The target was a BrnT family toxin from Gammaproteobacteria.

Target sequence: MEIEEYWELLIKLKTLIKELPPEKFNKELSSIGVDNDRITKLFHLIKNDEFHHGEQIDVSLFLLKHILPNDYERLVVKERIGSSNELYEFDPVKNGQNIIKHGISFSEVVSYSQRFGTLIVPCPDEHDGERNVIFSDLSATRCNRKLSFPLPKVEEQAESYVISIVQSKAGKFRFISSRVMSRSRHKKTLKNALKNIYPNDNDAQEEFIDRCLEILKDNLFKVA

Starting minibinder sequence: MTPEEFLKEFEEAKKKYGKVELAFSLDPNGNAKVYLIADGKIVATIDISAEEALELLEKIRKI

Here is the predicted structure of the unmutated complex.
């Protein structure tokens, strides 16, 4: 990605947002599932350069793709990977979308996995077998971090339990979405994914699921 | 590979690279794969039962 081309497009985007009524863009962003209050906050942050550190580029790439798609097509945008982890990748545009919608970056989840390990299960609602679910407890990585987009209010038990949907491809896991879920939703998802492990012994199955949840809660592995 | 061999790989990788990452995946039938990652690369895997994988991870936590 040429930095000068990106900055020129960001200036063009800011000009459009300042000059045009928000209704011009709300239909496009709402059609992909961004709530109106988050759209309002997004435009406020863009107009005033008020993004917290590390969020601006991928959020801006998301906006460029949806509001200025012909200009976006001229950028060379590469998949992001952690510098020390070949297991994961993600599209920066999808990361920007996830930050706006859910208040979580894929980079946070990858950082957690590098420090504390990862639990991966098949996605219980996916029939083609290509999607997996990653479970994280981001309590250790979210401390002292300011975010431009808060977690959704319906997740008031934001104990930093995160479910990430990924696609398994070519020996990598490609992030699709990450969002906060309750501990009971984590347990329900694990139960659905692992329902055949103890098929005739519900008590053994429940105990196994609880052991998985306890390993997640204890931040699987701390490495100095 | 056996769980004992995996634990030795874990200890050796930790000494060699300073830090390591673990990922473990479970399937619906009670099979598991545990990945040992060092320097951004997978340096060992083990295919065992989900119960054995939890026992292995619980042992690693005690180290």
């Amino acid at each position: 990605m040429e930095i000068e081309e990106y900055w020129e497009l960001l200036i063009k985007l800011k000009t459009l947002i300042k000059e045009l009524p928000p209704e011009k863009f709300n239909k496009e962003l709402s059609s992909i599932g961004v709530d109106n209050d988050r759209i309002t906050k997004l435009f406020h942050l863009i107009k005033n350069d008020e993004f917290h550190h590390g969020e601006q580029i991928d959020v801006s790439l998301f906006l460029l793709k949806h509001i200025l798609p012909n200009d976006y097509e001229r950028l060379v945008v590469k998949e992001r990977i952690g510098s020390s982890n070949e297991l994961y990748e993600f599209d920066p545009v999808k990361n920007g979308q996830n930050i706006i919608k859910h208040g979580i970056s894929f980079s946070e989840v990858v950082s957690y996995s590098q420090r504390f390990g990862t639990l991966i299960v098949p996605c219980p609602d996916e029939h083609d077998g290509e999607r997996n679910v990653i479970f994280s407890d981001l309590s250790a990585t979210r401390c002292n971090r300011k975010l431009s987009f808060p977690l959704p209010k319906v997740e008031e038990q934001a104990e930093s339990y995160v479910i990430s949907i990924v696609q398994s491809k070519a020996g990598k896991f490609r992030f699709i979405s990450s969002r906060v879920m309750s501990r009971s939703r984590h347990k329900k998802t694990l139960k659905n994914a692992l329902k055949n492990i103890y098929p005739n012994d519900n008590d053994a199955q429940e105990e196994f699921i609880d052991r998985c949840l306890e390993i997640l809660k204890d931040n699987l592995f701390k490495v100095a | 590979m056996t769980p004992e061999e995996f634990l030795k790989e874990f200890e050796e990788a930790k000494k060699k690279y300073g830090k390591v990452e673990l990922a473990f995946s479970l399937d619906p039938n009670g099979n598991a794969k545990v990945y040992l990652i060092a320097d951004g690369k997978i340096v060992a895997t083990i295919d065992i039962s989900a119960e054995e994988a939890l026992e292995l991870l619980e042992k690693i936590r005690k180290i």

Every structure and every effect on binding described here came from computation, so each is a plausible estimate and none is a measurement.

The first candidate made the swaps L26V/P28E in the starting design, which served as the reference. L26, in the binder's first strand, made a backbone hydrogen bond with target I120 and rested against target L194 and F208. P28, in the following loop, lay against target P122. Predicted affinity was essentially unchanged. V26 kept the backbone bond and L194 but fell short of F208, E28 only grazed target P122 and N196, and binder L57 lost contact with target F221. The surviving backbone bond may explain the tolerance. Neither swap was kept.

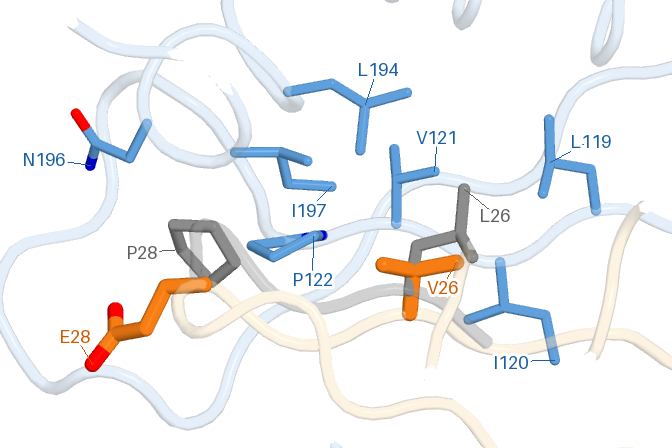
L26V/P28E near target I120, P122 and L194, with old side chains in gray, new ones in orange and target residues in blue. Throughout, dashed lines are the polar contacts of just the one model drawn; the description keeps to bonds found in a majority of the models.

V20M changed a binder loop residue that only brushed target Q114 and V223. Predicted binding stayed about level, and the reference stood. Methionine also reached target F221, but just as faintly, while binder L54 slipped off target I215. The longer side chain apparently found no pocket to fill.

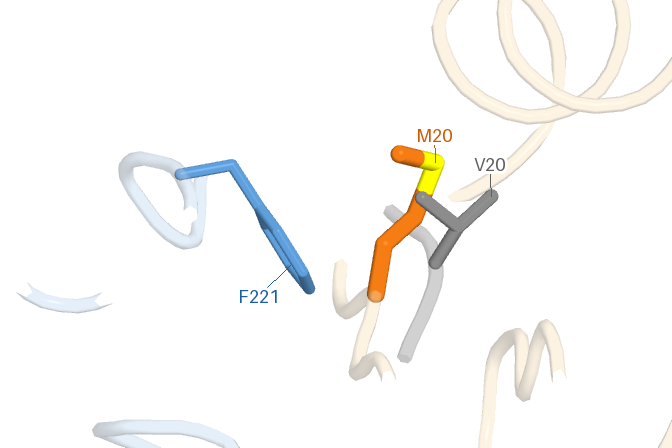
V20M beside target F221.

F24Y/L26E altered the middle of the binder's first strand. F24 paired through its backbone with target T118 and I120 and laid its ring against L119, while L26 bonded to target I120 and touched L194 and F208. This candidate was a far poorer predicted binder and was dropped. It could not be placed on the target with confidence, so its contacts were unknown. Burying a charge among hydrophobic side chains is costly, which makes E26 a plausible cause, but the added hydroxyl of Y24 could also have interfered.

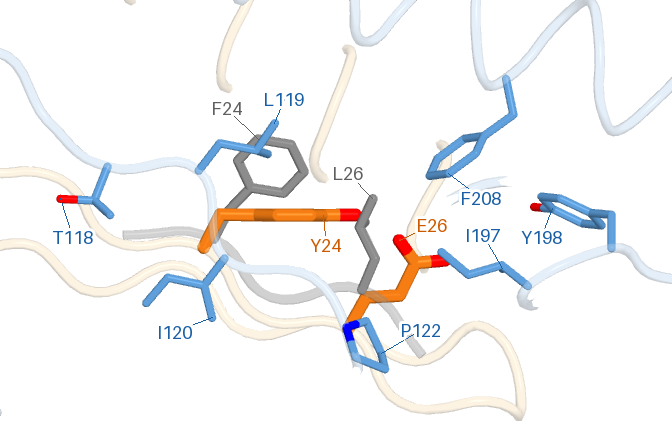
F24Y/L26E with target T118, L119, I120 and F208.

G40P replaced a binder loop glycine whose backbone was hydrogen bonded to the backbone of target E86. Predicted affinity hardly moved, so glycine stayed. The bond survived, presumably through the carbonyl, since proline has no amide hydrogen to donate. Binder I42 gained contact with target L87, while binder E21 lost its hydrogen bond to target N85. The loop seemed to accept a rigid residue without profiting from it.

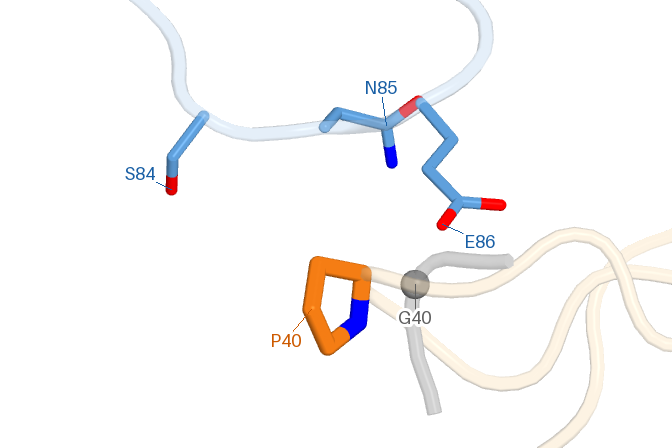
G40P beside target S84, N85 and E86.

E21Y/L22A changed the start of the binder's first strand. E21 hydrogen bonded to target N85 and lay against S113 and Q114. L22 paired with the backbone of target T118, and its side chain met F221. Predicted binding was weaker, and the pair was discarded. Tyrosine reproduced the glutamate's contacts, and alanine kept the backbone bond but could not reach F221. Lost hydrophobic packing at position 22 was a reasonable suspect, although the swaps were not tested separately.

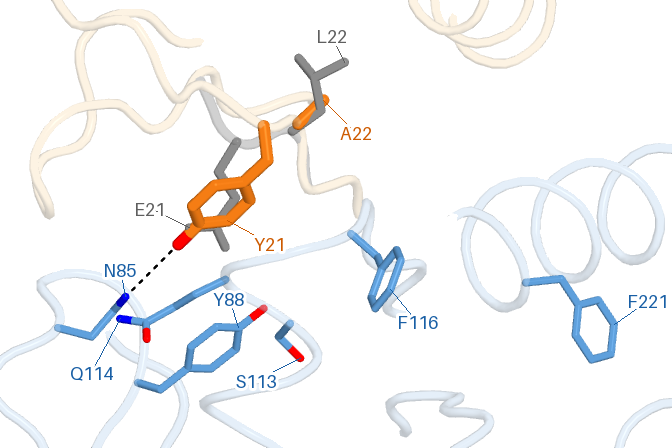
E21Y/L22A with target N85, S113, Q114 and F221.

K14S shortened a lysine in the binder's first helix that had only glancing contact with target V223. The candidate was predicted to bind about as tightly as the reference and was not adopted. Serine made no lasting contact with the target, and binder S25 came away from target I120. Position 14 probably lay too far toward the rim to matter much.

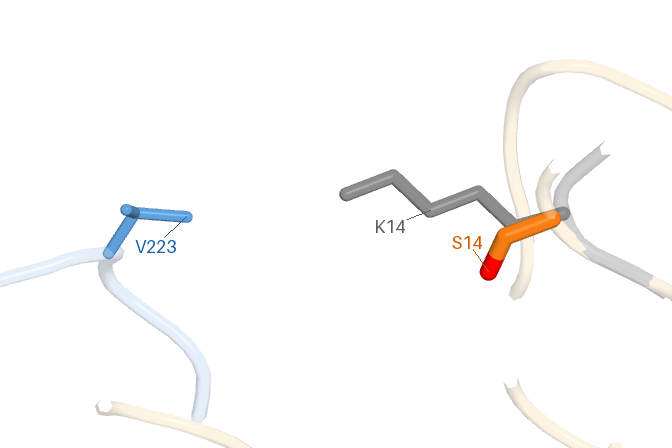
K14S near target V223.

K19R/E21F combined a swap in the binder loop, where K19 leaned on target V223, with one at E21, the partner of target N85, S113 and Q114. There was no appreciable change in predicted affinity, and the reference remained. Arginine still touched V223. Phenylalanine stayed against S113 and Q114 but could not hydrogen bond to N85, which suggested that this bond was dispensable, at least alongside R19.

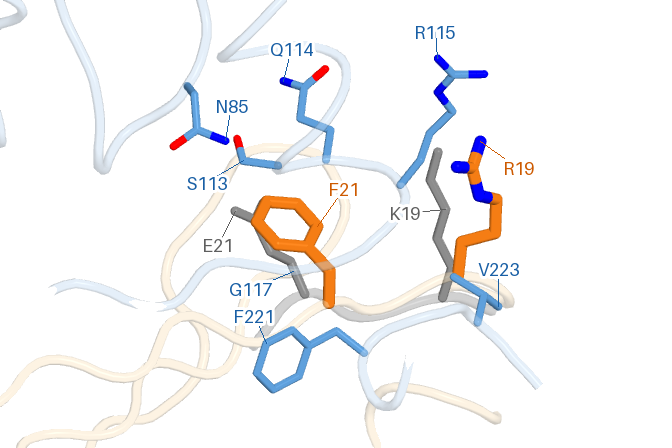
K19R/E21F with target N85, S113, Q114 and V223.

E21N put a shorter, neutral side chain in place of the binder glutamate that bonded to target N85 and touched S113 and Q114. Predicted binding was much the same, and the swap was set aside. Asparagine kept both packing contacts and bonded to the backbone of Q114 instead of to N85, so one polar interaction may have stood in for another. Binder L22 and L57 both lost target F221, a caution against blaming that contact alone for the E21Y/L22A result.

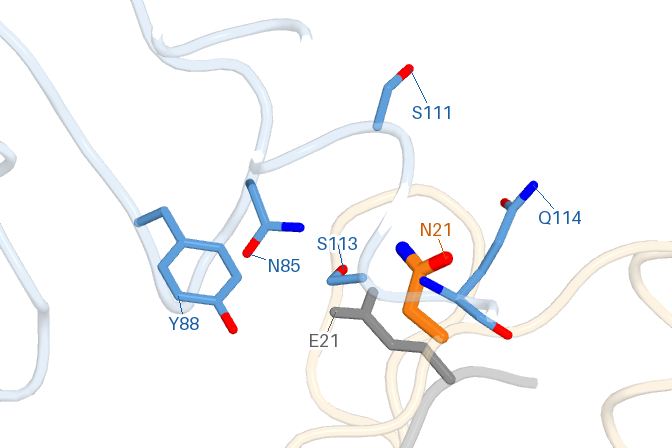
E21N among target N85, S113 and Q114.

K19Q removed the charge from the binder loop lysine that rested on target V223. Predicted affinity increased, and this candidate became the reference. Glutamine had no persistent contact with the target, so the contacts did not explain the gain. Losing a positive charge may have helped, which would fit the lack of benefit when arginine occupied this position.

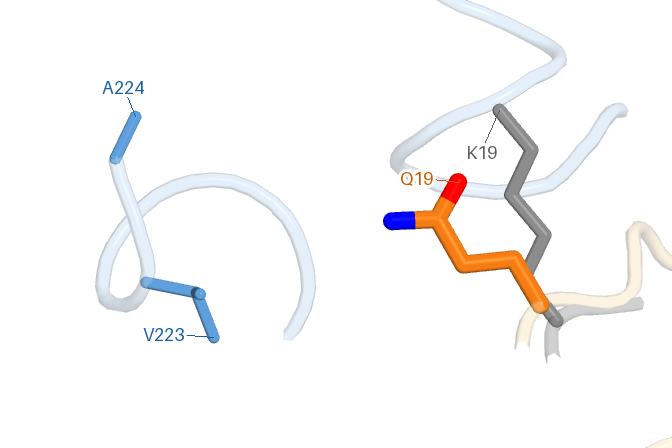
K19Q near target V223 and A224.

E21L/E51A, built on the K19Q design, removed two binder glutamates. In this reference, E21 hydrogen bonded to target N85 and S113 and lay against S113 and Q114. E51, in the second helix, hydrogen bonded to target Y198 and formed a salt bridge with R211. The candidate was predicted to bind much more weakly and was not kept. L21 sat against target Q114 and R115 without hydrogen bonds, and A51 scarcely reached Y198. Binder I37 also lost target L87, and binder L54 lost target C212. Polar anchoring had gone at separate sites, and this pair alone could not show which swap mattered.

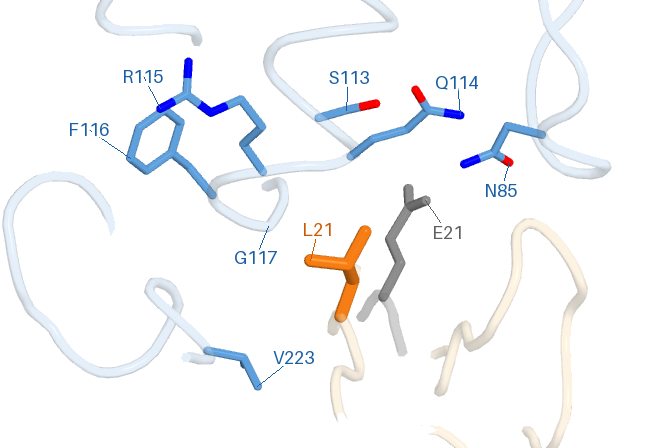
The E21L swap with target N85, S113, Q114 and R115.

P28N exchanged the binder loop proline that lay on target P122. The result was a better predicted binder, and the swap joined K19Q in the reference. Asparagine made only light contact with target P122, A193, L194, N196 and I197, and binder E21 lost its hydrogen bond to target S113. No firm new interaction accounted for the improvement. Releasing proline's constraint might have let the loop settle better, although glutamate here had brought no gain when paired with L26V, so the identity of the replacement may also have mattered.

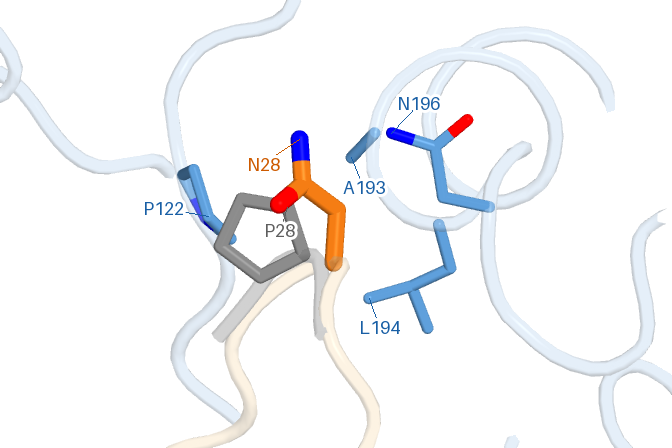
P28N near target P122, A193, L194 and N196.

E21S trimmed the binder glutamate, which now bonded to target N85 and touched Q114. Predicted affinity neither rose nor fell noticeably, so E21 was retained. Serine hydrogen bonded to the backbone of target S113 and Q114 and lay against Q114 and F116. Binder Q19 gained a bond to the backbone of target R115, and binder E58 met target I215. As with asparagine, the new interactions seemed only to make up for the old.

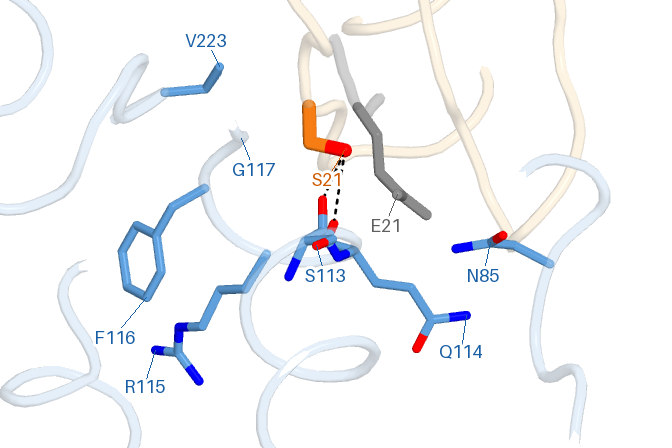
E21S with target N85, S113, Q114 and F116.

L26I/L57V introduced two beta-branched residues into the binder. L26 bonded to the backbone of target I120 and nestled among L119, V121, L194 and F208, whereas L57, in the second helix, had no stable target contact in this reference. The candidate was a comparable predicted binder and was not carried forward. Isoleucine kept I120, L194 and F208 but gave up L119 and V121, while valine reached target I215 and F221. The gains and losses may have cancelled, or both may have been small.

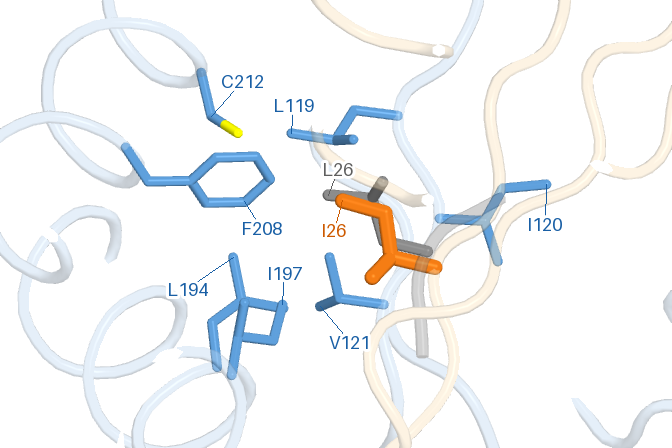
The L26I swap among target L119, I120, V121, L194 and F208.

E21L was then made alone, replacing the binder glutamate that bonded to target N85 and touched Q114. Predicted affinity decreased sharply, and the reference held. Leucine lay against target Q114, R115 and F116 with no hydrogen bond. This swap by itself could therefore account for the poor showing of E21L/E51A, leaving the role of E51 open. Hydrophobicity alone was an incomplete explanation, since phenylalanine had been tolerated in an earlier background. Leucine's branched shape may have fitted this polar surface badly while offering no replacement bond.

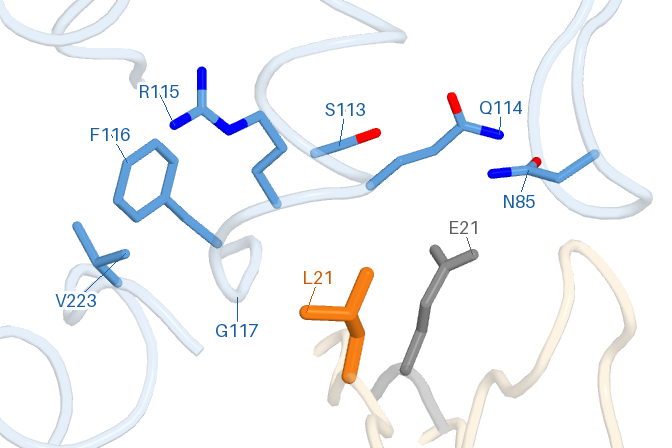
E21L with target N85, Q114, R115 and F116.

G30W/I37L changed the binder's second strand. G30, lacking a side chain, only skimmed target I197, and I37 rested on target L87. Predicted binding was stronger, and both swaps entered the reference. Tryptophan spread across target L194, I197, Y198, P199, F208 and C212. Leucine kept the L87 contact, and binder L26 gained target I197. Covering this hydrophobic patch with a broad ring was the likeliest source of the gain, though a contribution from I37L could not be excluded.

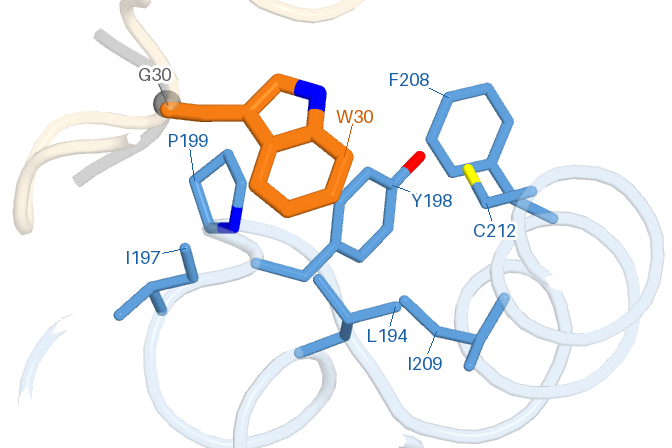
The G30W swap against target L194, I197, Y198, P199, F208 and C212.

The best design overall carried K19Q/P28N/G30W/I37L. It was predicted to bind far more tightly than the starting design, and its interface was modelled with confidence.

Final minibinder sequence: MTPEEFLKEFEEAKKKYGQVELAFSLDNNWNAKVYLLADGKIVATIDISAEEALELLEKIRKI

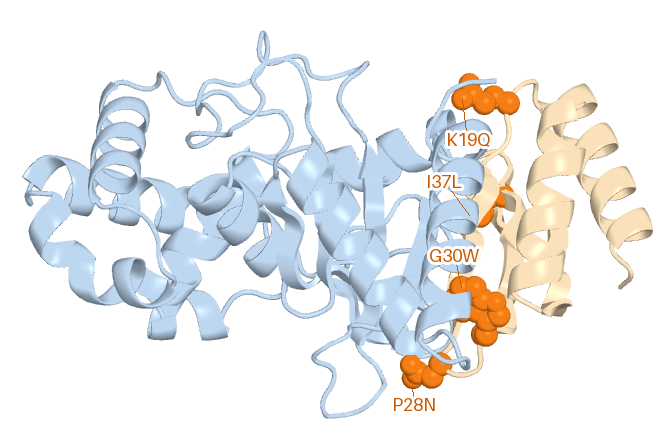
The final complex, with the target in pale blue, the binder in pale orange and side chains that differ from the start as orange spheres.

Taken together, the predictions favored a binder that paired its first strand with the target's, through backbone bonds from binder positions 22, 24 and 26 to target T118 and I120. Hydrophobic side chains suited this strand, with leucine at 22, phenylalanine at 24 and leucine at 26, where valine and isoleucine were tolerated in paired swaps. The target patch around L194, I197, F208 and C212 appeared to welcome a large aromatic at binder position 30, flanked by L54. Binder Y35 and L37 covered target L87, the backbone at binder positions 40 and 42 bonded to target E86, and the second helix extended the interface toward target I215, N219 and L220.

At the edges, the predictions favored neutral polar residues, glutamine at binder position 19 and asparagine at 28, although their contacts did not reveal why. Position 21, facing target N85, S113 and Q114, accepted glutamate, asparagine or serine, and phenylalanine alongside K19R. The clearest thing to avoid was leucine at 21. The predictions also disfavored F24Y/L26E and E21Y/L22A, which argued for keeping charge out of the strand's hydrophobic contacts and for preserving the bulk of its side chains.